The target is a carboxymuconolactone decarboxylase-like domain-containing protein, possibly represented here by a single domain. Its binding site spans several helices and adjoining loops, combining nonpolar surface with charged side chains.

Target sequence: MLKARMKNPAMVIPDVMQPIYALIGAVKKSGVPARTLELVHLRASQINGCGFCVDIGAREMKKAGETDERVFAVAAWRETPYFTDAERAALALAEAATRLSDRADPVPDDVWEEAARHYDEPALAALTLQIALTNLFNRFNVTTRQIAGSARLDARAENR

Starting 73-residue minibinder: SNVNANMLLLVYYKMGLNFIDENPDLSVKEKKELAEKAAKEVGEILGPEYAAVVELMMQALFQYVDDLEAMKQ

Predicted complex (target, then binder):
């Protein structure tokens, strides 16, 4: 799998990018910490196997000052000491909300109630939207096989 | 030309949003000038076939600036 099947659908279908920008802007205006938004993005992307999303997400977290330990541990966050209780709640929510088809009652009360202890209603809405948007990006990228690290075709690779 | 352009646009858009939030004392005009600069940078990377979607990114940053200003009421 060394080449994408097609251009990303967001670049093919007219009028897709503007609604995406608006939704990202809405999440940003919520006040949920940027680092929490990046944690849920990375975790959902790992679950969905989106290599492009994982690569970009980890790079952006490092550029924002995240430690190696936190970036490496996101996939196994439960057994690490690197995340606050609020961050752990957001990560649990991201996992449950990404795995909707895995079981009946896919976001159980204990997951929701723990998130609600740390986040008010506008923040819960923003976290839910962040997870949904991440899943949208994951589906576009995975379905069309957008290749992580194939950077020789983008400007950063060409400028090394 | 099969670069994953939407993801690069999203990286630049998010960088723009973050910079606007981190610099609340800039004027509306100054914030929009930064949006124009971000659009120029990503447009040079992507090339002219992507000019329309780069323009949409810039307009989305302008709208974000205007939204934040309106919220100050």
């Amino acid at each position: 799998m060394l080449k994408a099947r097609m251009k990303n659908p967001a670049m093919v279908i007219p009028d897709v990018m503007q609604p995406i920008y608006a939704l990202i802007g809405a999440v940003k205006k919520s006040g949920v910490p940027a680092r929490t938004l990046e944690l849920v993005h990375l975790r959902a992307s790992q679950i969905n196997g989106c290599g492009f999303c994982v690569d970009i997400g980890a790079r952006e977290m490092k550029k924002a000052g995240e430690t190696d330990e936190r970036v490496f541990a996101v996939a196994a966050w439960r057994e690490t000491p690197y995340f606050t209780d609020a961050e752990r709640a957001a990560l649990a929510l991201a996992e449950a909300a990404t795995r909707l088809s895995d079981r009946a009652d896919p976001v159980p009360d204990d997951v929701w109630e723990e998130a609600a202890r740390h986040y008010d209603e506008p923040a819960l809405a923003a976290l839910t939207l962040q997870i949904a948007l991440t899943n949208l990006f994951n589906r576009f990228n995975v379905t069309t096989r957008q290749i992580a690290g194939s950077a020789r075709l983008d400007a950063r690779a060409e400028n090394r | 030309s099969n670069v994953n352009a939407n993801m690069l646009l999203l990286v630049y858009y998010k960088m723009g949003l973050n910079f606007i939030d981190e610099n609340p004392d800039l004027s509306v005009k100054e914030k929009k000038e930064l949006a124009e600069k971000a659009a120029k940078e990503v447009g040079e990377i992507l090339g002219p076939e992507y000019a329309a979607v780069v323009e949409l990114m810039m307009q989305a940053l302008f709208q974000y600036v205007d939204d934040l200003e309106a919220m100050k009421q």

The binder meets the site mainly through helices 1 and 3. All structures and binding outcomes here are computational predictions, not measurements. Each mutant is built from and compared with the template, the best design up to that point.

## Mutant 1: p.Asn6Ala

Binder Asn6, in helix 1, hydrogen-bonds to target Asn8 and touches Ala10, Met11 and Met17. Modeling suggests that with p.Asn6Ala the binder gains affinity, and this mutant becomes the template. Ala6 rests against target Asn8 and Met11, while binder Met7 now reaches target Asn141. Alanine's small size and helical preference may outweigh the lost hydrogen bond.

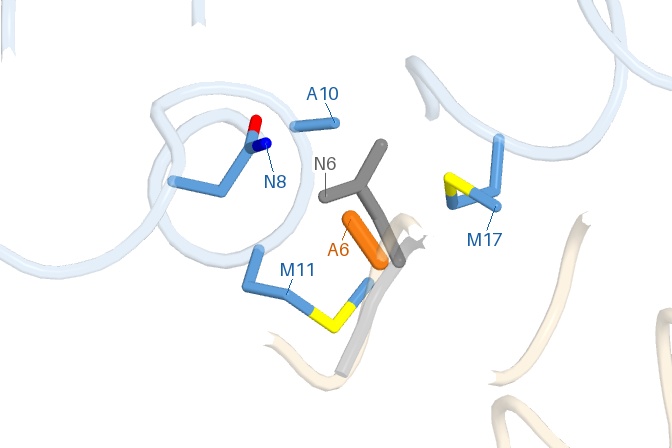
The p.Asn6Ala site, with the old side chain gray, the new one orange, and target Asn8, Ala10, Met11 and Met17 blue. In every panel, a dashed line is a polar contact in that particular model; the description keeps to bonds found in a majority of the models.

## Mutant 2: p.Tyr64Asp

In helix 3, binder Tyr64 lies across target Gly25, Lys28 and Lys29. For p.Tyr64Asp, predicted binding is much lower. No reliable bound structure emerges, but the nearby lysines' attraction for aspartate apparently cannot replace the ring's packing.

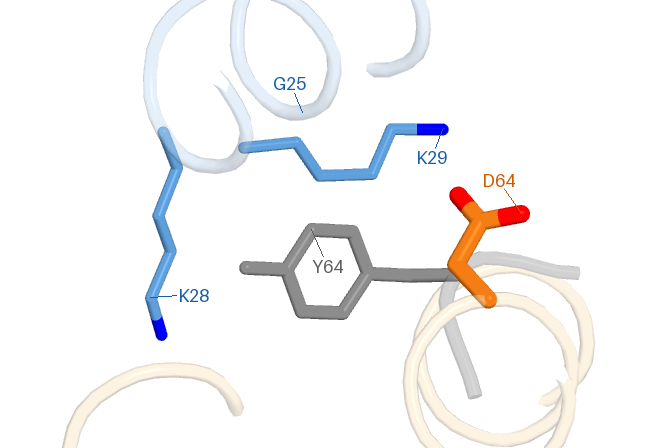
Substitution p.Tyr64Asp beside target Gly25, Lys28 and Lys29.

## Mutant 3: p.Leu17Met

Binder Leu17, in helix 1, leans on target Lys28. On the modeled evidence, p.Leu17Met is essentially neutral for binding. Methionine keeps that contact, probably as a comparable nonpolar surface, although binder Tyr64 loses touch with target Gly25.

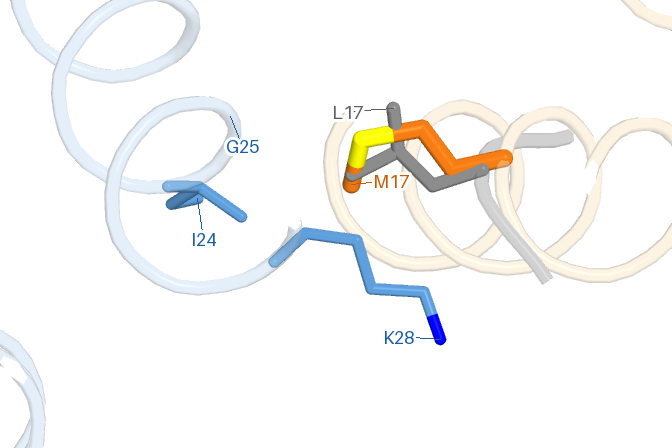
Substitution p.Leu17Met beside target Ile24, Gly25 and Lys28.

## Mutant 4: p.Lys14Thr

Binder Lys14, in helix 1, forms salt bridges with target Glu38 and Glu60. Prediction places p.Lys14Thr far below the template. The mutant cannot be positioned with confidence, leaving the cause open: threonine removes the charge, but its β-branched side chain also suits helices poorly.

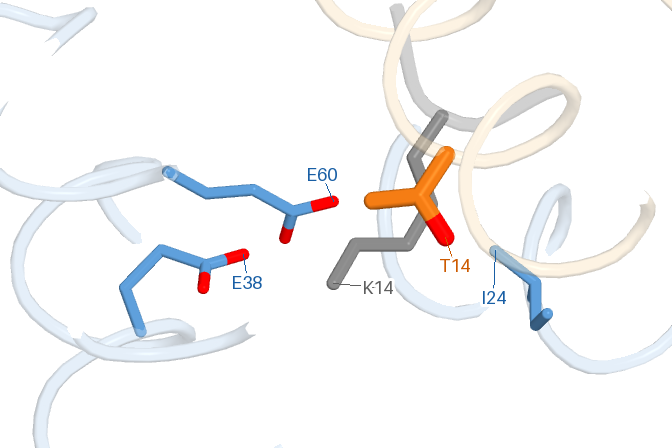
Substitution p.Lys14Thr overlaid on the template's pose, with target Ile24, Glu38 and Glu60.

## Mutant 5: p.Ala6Glu and p.Val11Ala

In helix 1, binder Ala6 touches target Asn8 and Met11, and binder Val11 touches target Ile56. Modeling suggests that the pair costs the binder much of its affinity. Glu6 recovers the contacts Asn6 once made, whereas Ala11 leaves Ile56 and only grazes target Glu60. A charge beside nonpolar residues, the lost packing, or both may be responsible.

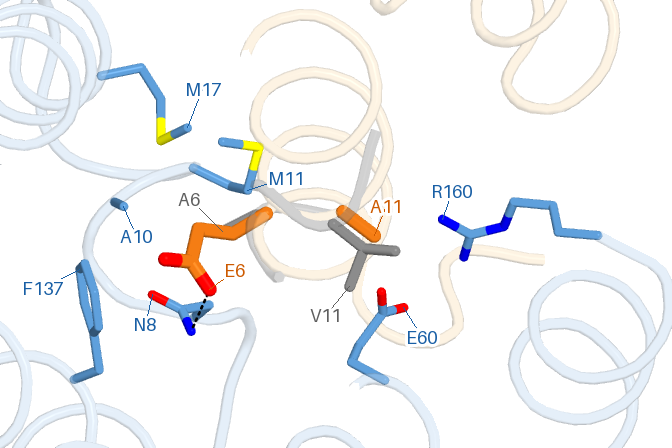
Substitutions p.Ala6Glu and p.Val11Ala, with target residues including Asn8, Met11, Met17 and Glu60.

## Mutant 6: p.Leu10Phe

Binder Leu10, in helix 1, sits among target Met17, Ile20, Tyr21 and Phe137. For p.Leu10Phe, predicted binding is steady. The ring keeps these partners and adds target Ile24. Elsewhere, contacts grow around target Tyr21 and Ile24 but recede at Met11 and Asn141, so the changes may cancel.

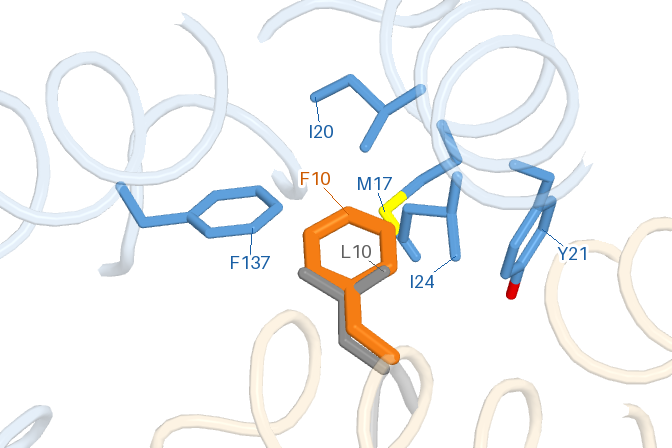
Substitution p.Leu10Phe among target Met17, Ile20, Tyr21, Ile24 and Phe137.

## Mutant 7: p.Ala6Met and p.Asp21Arg

Binder Ala6 adjoins target Asn8 and Met11; farther along helix 1, binder Asp21 forms a salt bridge with target Lys28. Together, the substitutions amount to a large predicted loss for binding. No dependable pose results. Methionine may crowd its site and arginine may repel Lys28, but their effects cannot be separated.

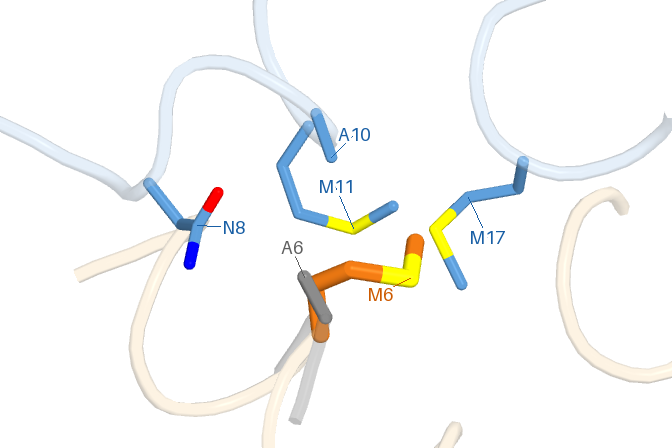
Substitution p.Ala6Met overlaid on the template's pose, with target Asn8, Ala10, Met11 and Met17.

## Mutant 8: p.Leu17Gln

Glutamine replaces binder Leu17, which rests against target Lys28. The computed ranking puts p.Leu17Gln far below the template. Gln17 still touches Lys28, and binder Tyr64 loses target Gly25, just as with methionine, so contacts do not explain the difference. The position may need a nonpolar side chain.

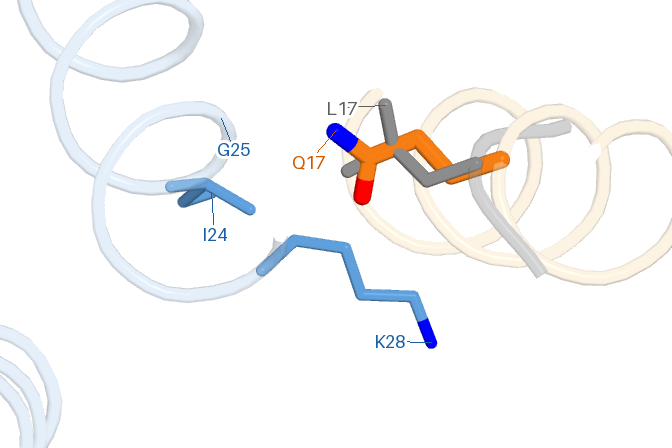
Substitution p.Leu17Gln beside target Ile24, Gly25 and Lys28.

## Mutant 9: p.Met7Lys

Binder Met7, in helix 1, contacts target Phe52 and Asn141. Modeling suggests that with p.Met7Lys the binder's affinity falls sharply. The bound arrangement is uncertain, but burying a charge beside Phe52 is plausibly costly.

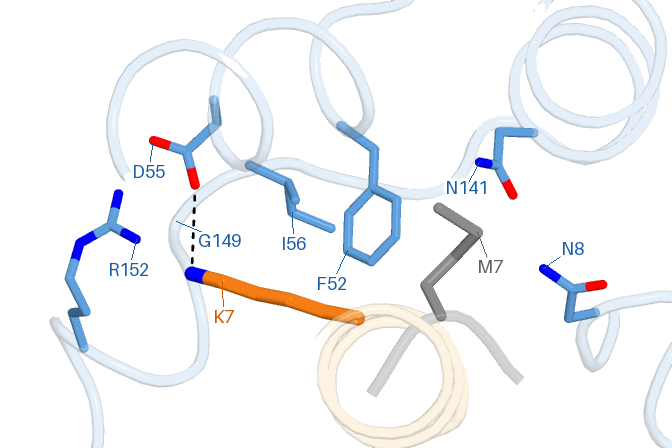
Substitution p.Met7Lys, with target residues including Phe52, Asp55, Ile56 and Asn141.

## Mutant 10: p.Lys14Ala

Alanine replaces binder Lys14, the partner of target Glu38 and Glu60. For p.Lys14Ala, predicted binding is about unchanged. Ala14 makes no persistent target contact, so the salt bridges appear dispensable. Threonine's effect therefore more likely reflects its shape or weak helical preference than the missing charge.

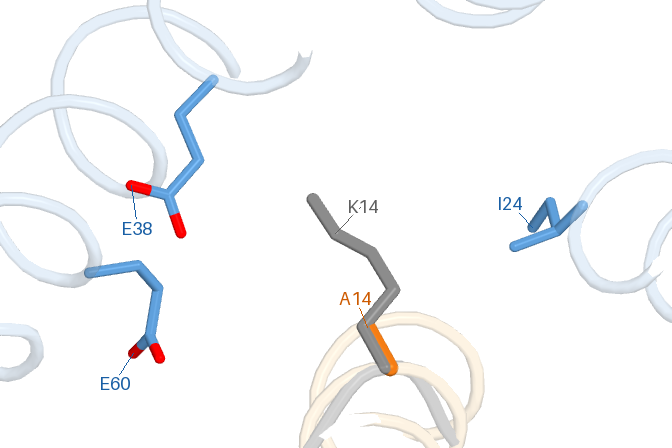
Substitution p.Lys14Ala with target Ile24, Glu38 and Glu60.

## Mutant 11: p.Tyr64Val

Valine replaces binder Tyr64, which covers target Gly25, Lys28 and Lys29. As modeled, p.Tyr64Val is a major loss for binding. No trustworthy complex is obtained. Nonpolar character alone seems insufficient, since valine, like aspartate, lacks the ring's reach and breadth.

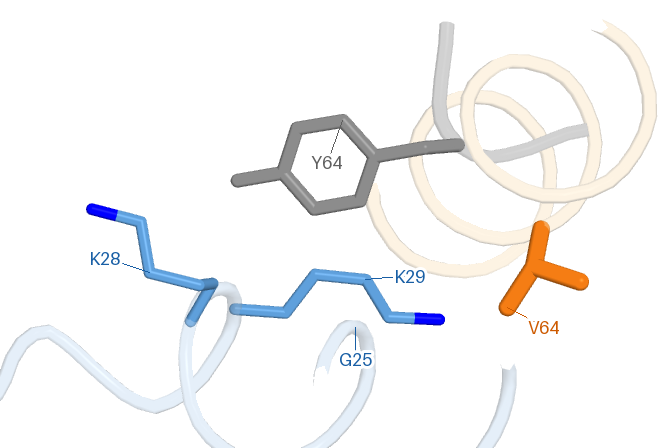
Substitution p.Tyr64Val overlaid on the template's pose, with target Gly25, Lys28 and Lys29.

## Mutant 12: p.Met15Arg

Binder Met15, in helix 1, has no consistent contact with the target. Prediction places p.Met15Arg above the template, and the substitution is carried forward. Arg15 forms a salt bridge with target Glu60, which binder Lys14 relinquishes, and lies against target Lys63. The new pairing probably outweighs repulsion from that lysine.

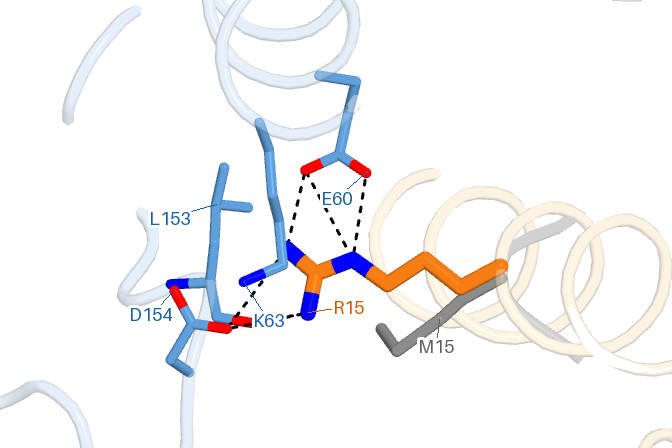
Substitution p.Met15Arg with target Glu60, Lys63, Leu153 and Asp154.

## Mutant 13: p.Phe19Ala and p.Val53Asp

Binder Phe19, in helix 1, makes no lasting target contact, and binder Val53, in helix 3, only brushes target Met11 and Tyr21. Modeling suggests that with both substitutions the binder gains affinity, and both enter the template. Ala19 remains unengaged, while Asp53 settles against target Met11. Binder Ala6 gains target Met17, and binder Leu56 gains target Gln18 and Tyr21. Closer seating may explain the result, though neither substitution can be credited alone.

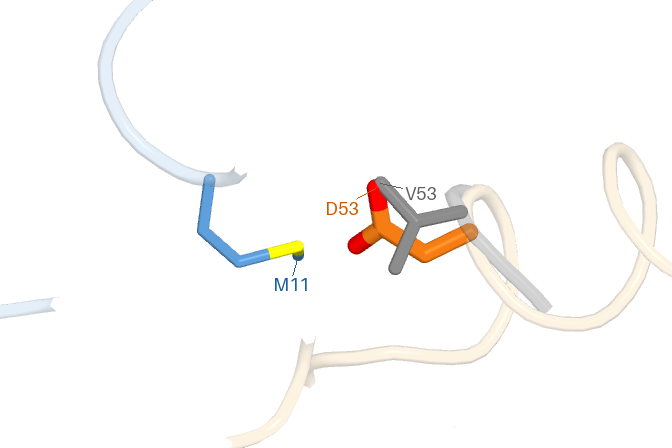
Substitution p.Val53Asp beside target Met11.

## Mutant 14: p.Tyr13Phe

Binder Tyr13, in helix 1, contacts target Tyr21 and Ile24 and hydrogen-bonds to the Tyr21 backbone. For p.Tyr13Phe, predicted binding holds steady. Phe13 retains both packing partners, suggesting that the hydroxyl contributes little.

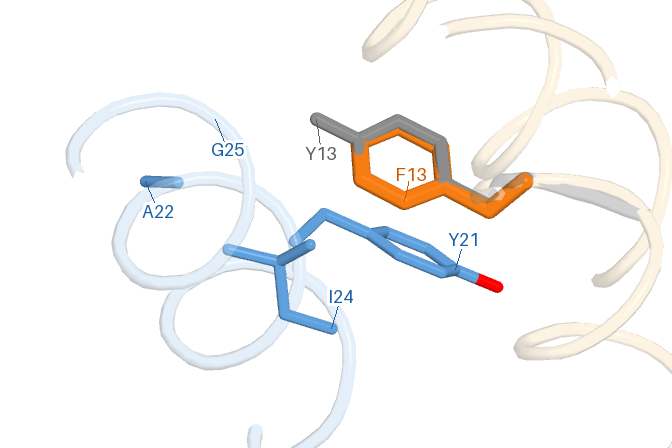
Substitution p.Tyr13Phe beside target Tyr21, Ala22, Ile24 and Gly25.

## Mutant 15: p.Leu10Trp and p.Tyr64Glu

Binder Leu10 touches target Met17, Tyr21 and Phe137, while binder Tyr64 spans target Gly25, Lys28 and Lys29. The combination is a predicted loss for binding. Trp10 adds target Ala10, Ile20 and Ile24, and Glu64 forms a salt bridge with Lys29, but binder Met7 and Leu56 lose contacts. Removal of the tyrosine ring is a plausible cause, given the other substitutions there, although tryptophan's bulk may contribute.

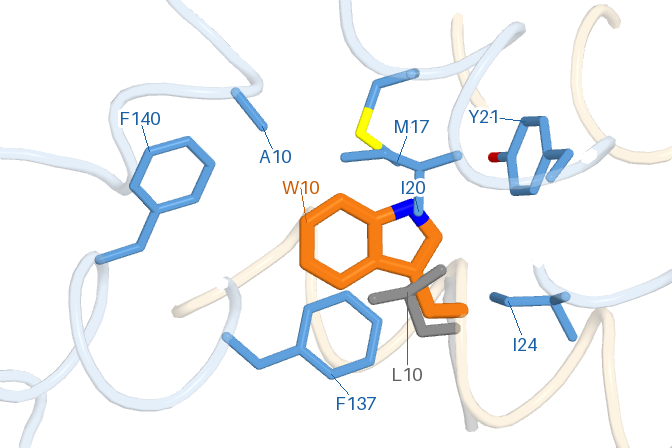
Substitution p.Leu10Trp, with target residues including Met17, Ile20, Tyr21, Ile24 and Phe137.

## Mutant 16: p.Asn18Met

Binder Asn18, in helix 1, hydrogen-bonds to target Lys28. The computed ranking puts p.Asn18Met level with the template. Met18 instead touches target Ala64, while binder Leu56 parts from target Gln18 and Tyr21. The new nonpolar contact may offset these losses.

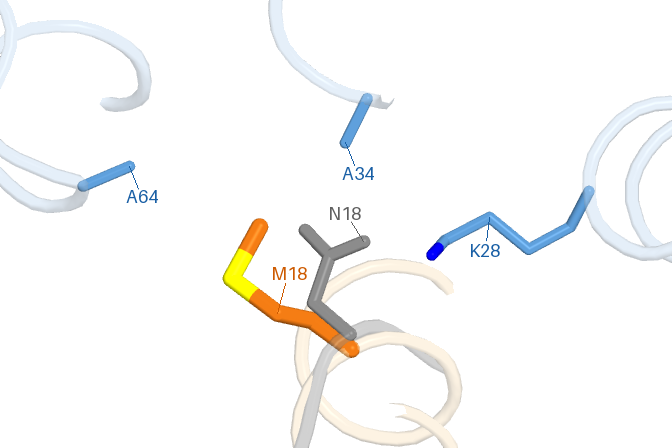
Substitution p.Asn18Met with target Lys28, Ala34 and Ala64.

## Mutant 17: p.Tyr13Met and p.Glu41Ile

Binder Tyr13 engages target Tyr21 and Ile24, and binder Glu41, in helix 2, skims target Ala155. Modeling suggests that with both substitutions the binder retains its affinity. Met13 keeps only the Tyr21 packing, Ile41 stays peripheral, and contacts with target Ile56, Ala151 and Leu153 lapse elsewhere. The contacts do not explain this tolerance.

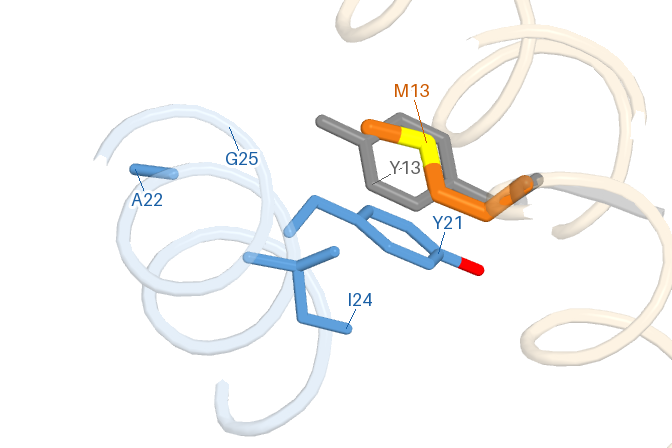
Substitution p.Tyr13Met beside target Tyr21, Ala22, Ile24 and Gly25.

## Mutant 18: p.Ile45Gln

Binder Ile45, in helix 2, meets target loop residues Arg152, Asp154 and Ala155. For p.Ile45Gln, predicted binding is much the same. Gln45 exchanges Arg152 for target Leu153, whose contacts with binder helix 1 rearrange. This partly polar loop seems to accommodate either side chain.

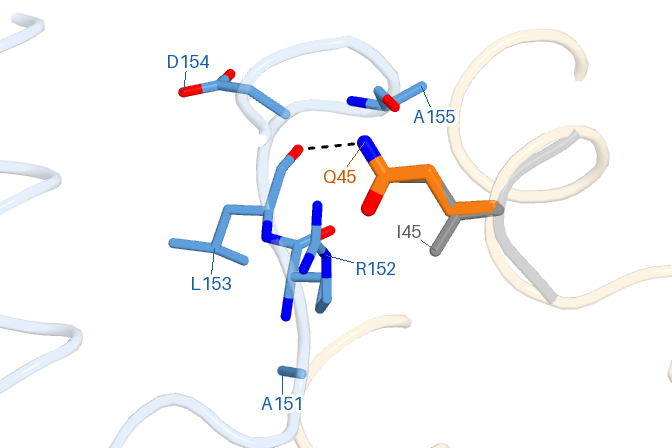
Substitution p.Ile45Gln beside target Ala151 through Ala155.

## Mutant 19: p.Leu68Val

Binder Leu68, in helix 3, makes only marginal contact with target Lys29. As modeled, p.Leu68Val is of little consequence for binding. Val68 rests on Lys29 and binder Lys14 reaches target Ile24, but these contacts presumably add little.

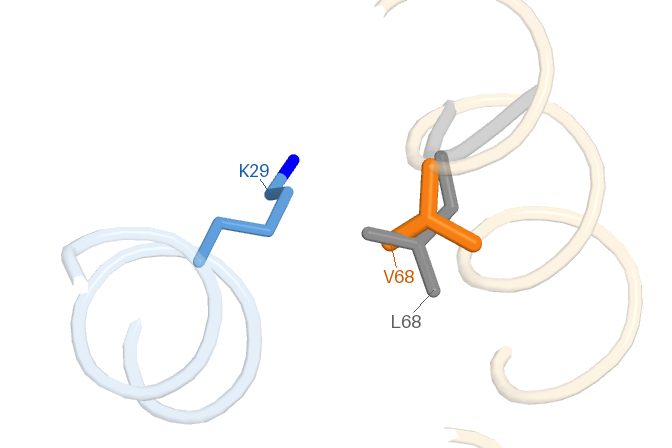
Substitution p.Leu68Val beside target Lys29.

## Final design and target preferences

The best design is mutant 13, which carries p.Asn6Ala, p.Met15Arg, p.Phe19Ala and p.Val53Asp. Its predicted binding is far better than that of the starting design, and its interface is modeled with confidence.

Final sequence: SNVNAAMLLLVYYKRGLNAIDENPDLSVKEKKELAEKAAKEVGEILGPEYAADVELMMQALFQYVDDLEAMKQ

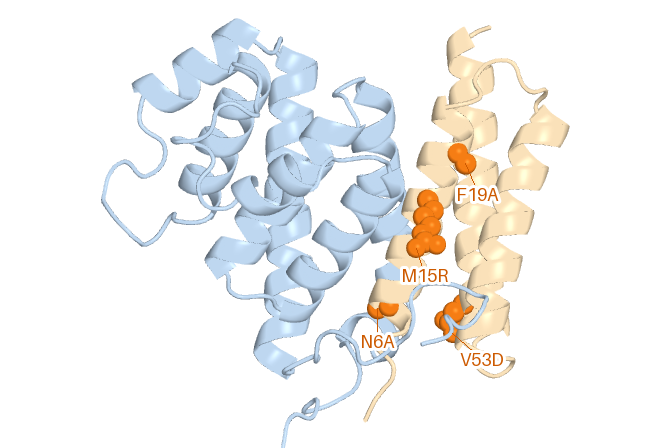
The final complex, with the target pale blue, the binder pale orange, and side chains that differ from the start as orange spheres.

The predictions favor a largely nonpolar face on binder helix 1: small Ala6 beside target Met11, uncharged Met7 against target Phe52, leucine or phenylalanine at position 10 near target Tyr21 and Phe137, and leucine or methionine at position 17 against target Lys28. They also favor binder Arg15, which pairs with target Glu60 and Asp154 in the final complex, and the broad ring of binder Tyr64 across target Gly25, Lys28 and Lys29. Binder Ala19 and Asp53 are supported only as a pair, and the case for keeping Val11 and Asp21 likewise rests on double mutants.

Binder positions 13, 18, 41, 45 and 68 tolerate the replacements tried, and position 14 accepts alanine. The predictions disfavor lysine at 7, threonine at 14, glutamine at 17, and aspartate or valine at 64. Less certainly, they argue against long side chains at 6 and against combining tryptophan at 10 with glutamate at 64.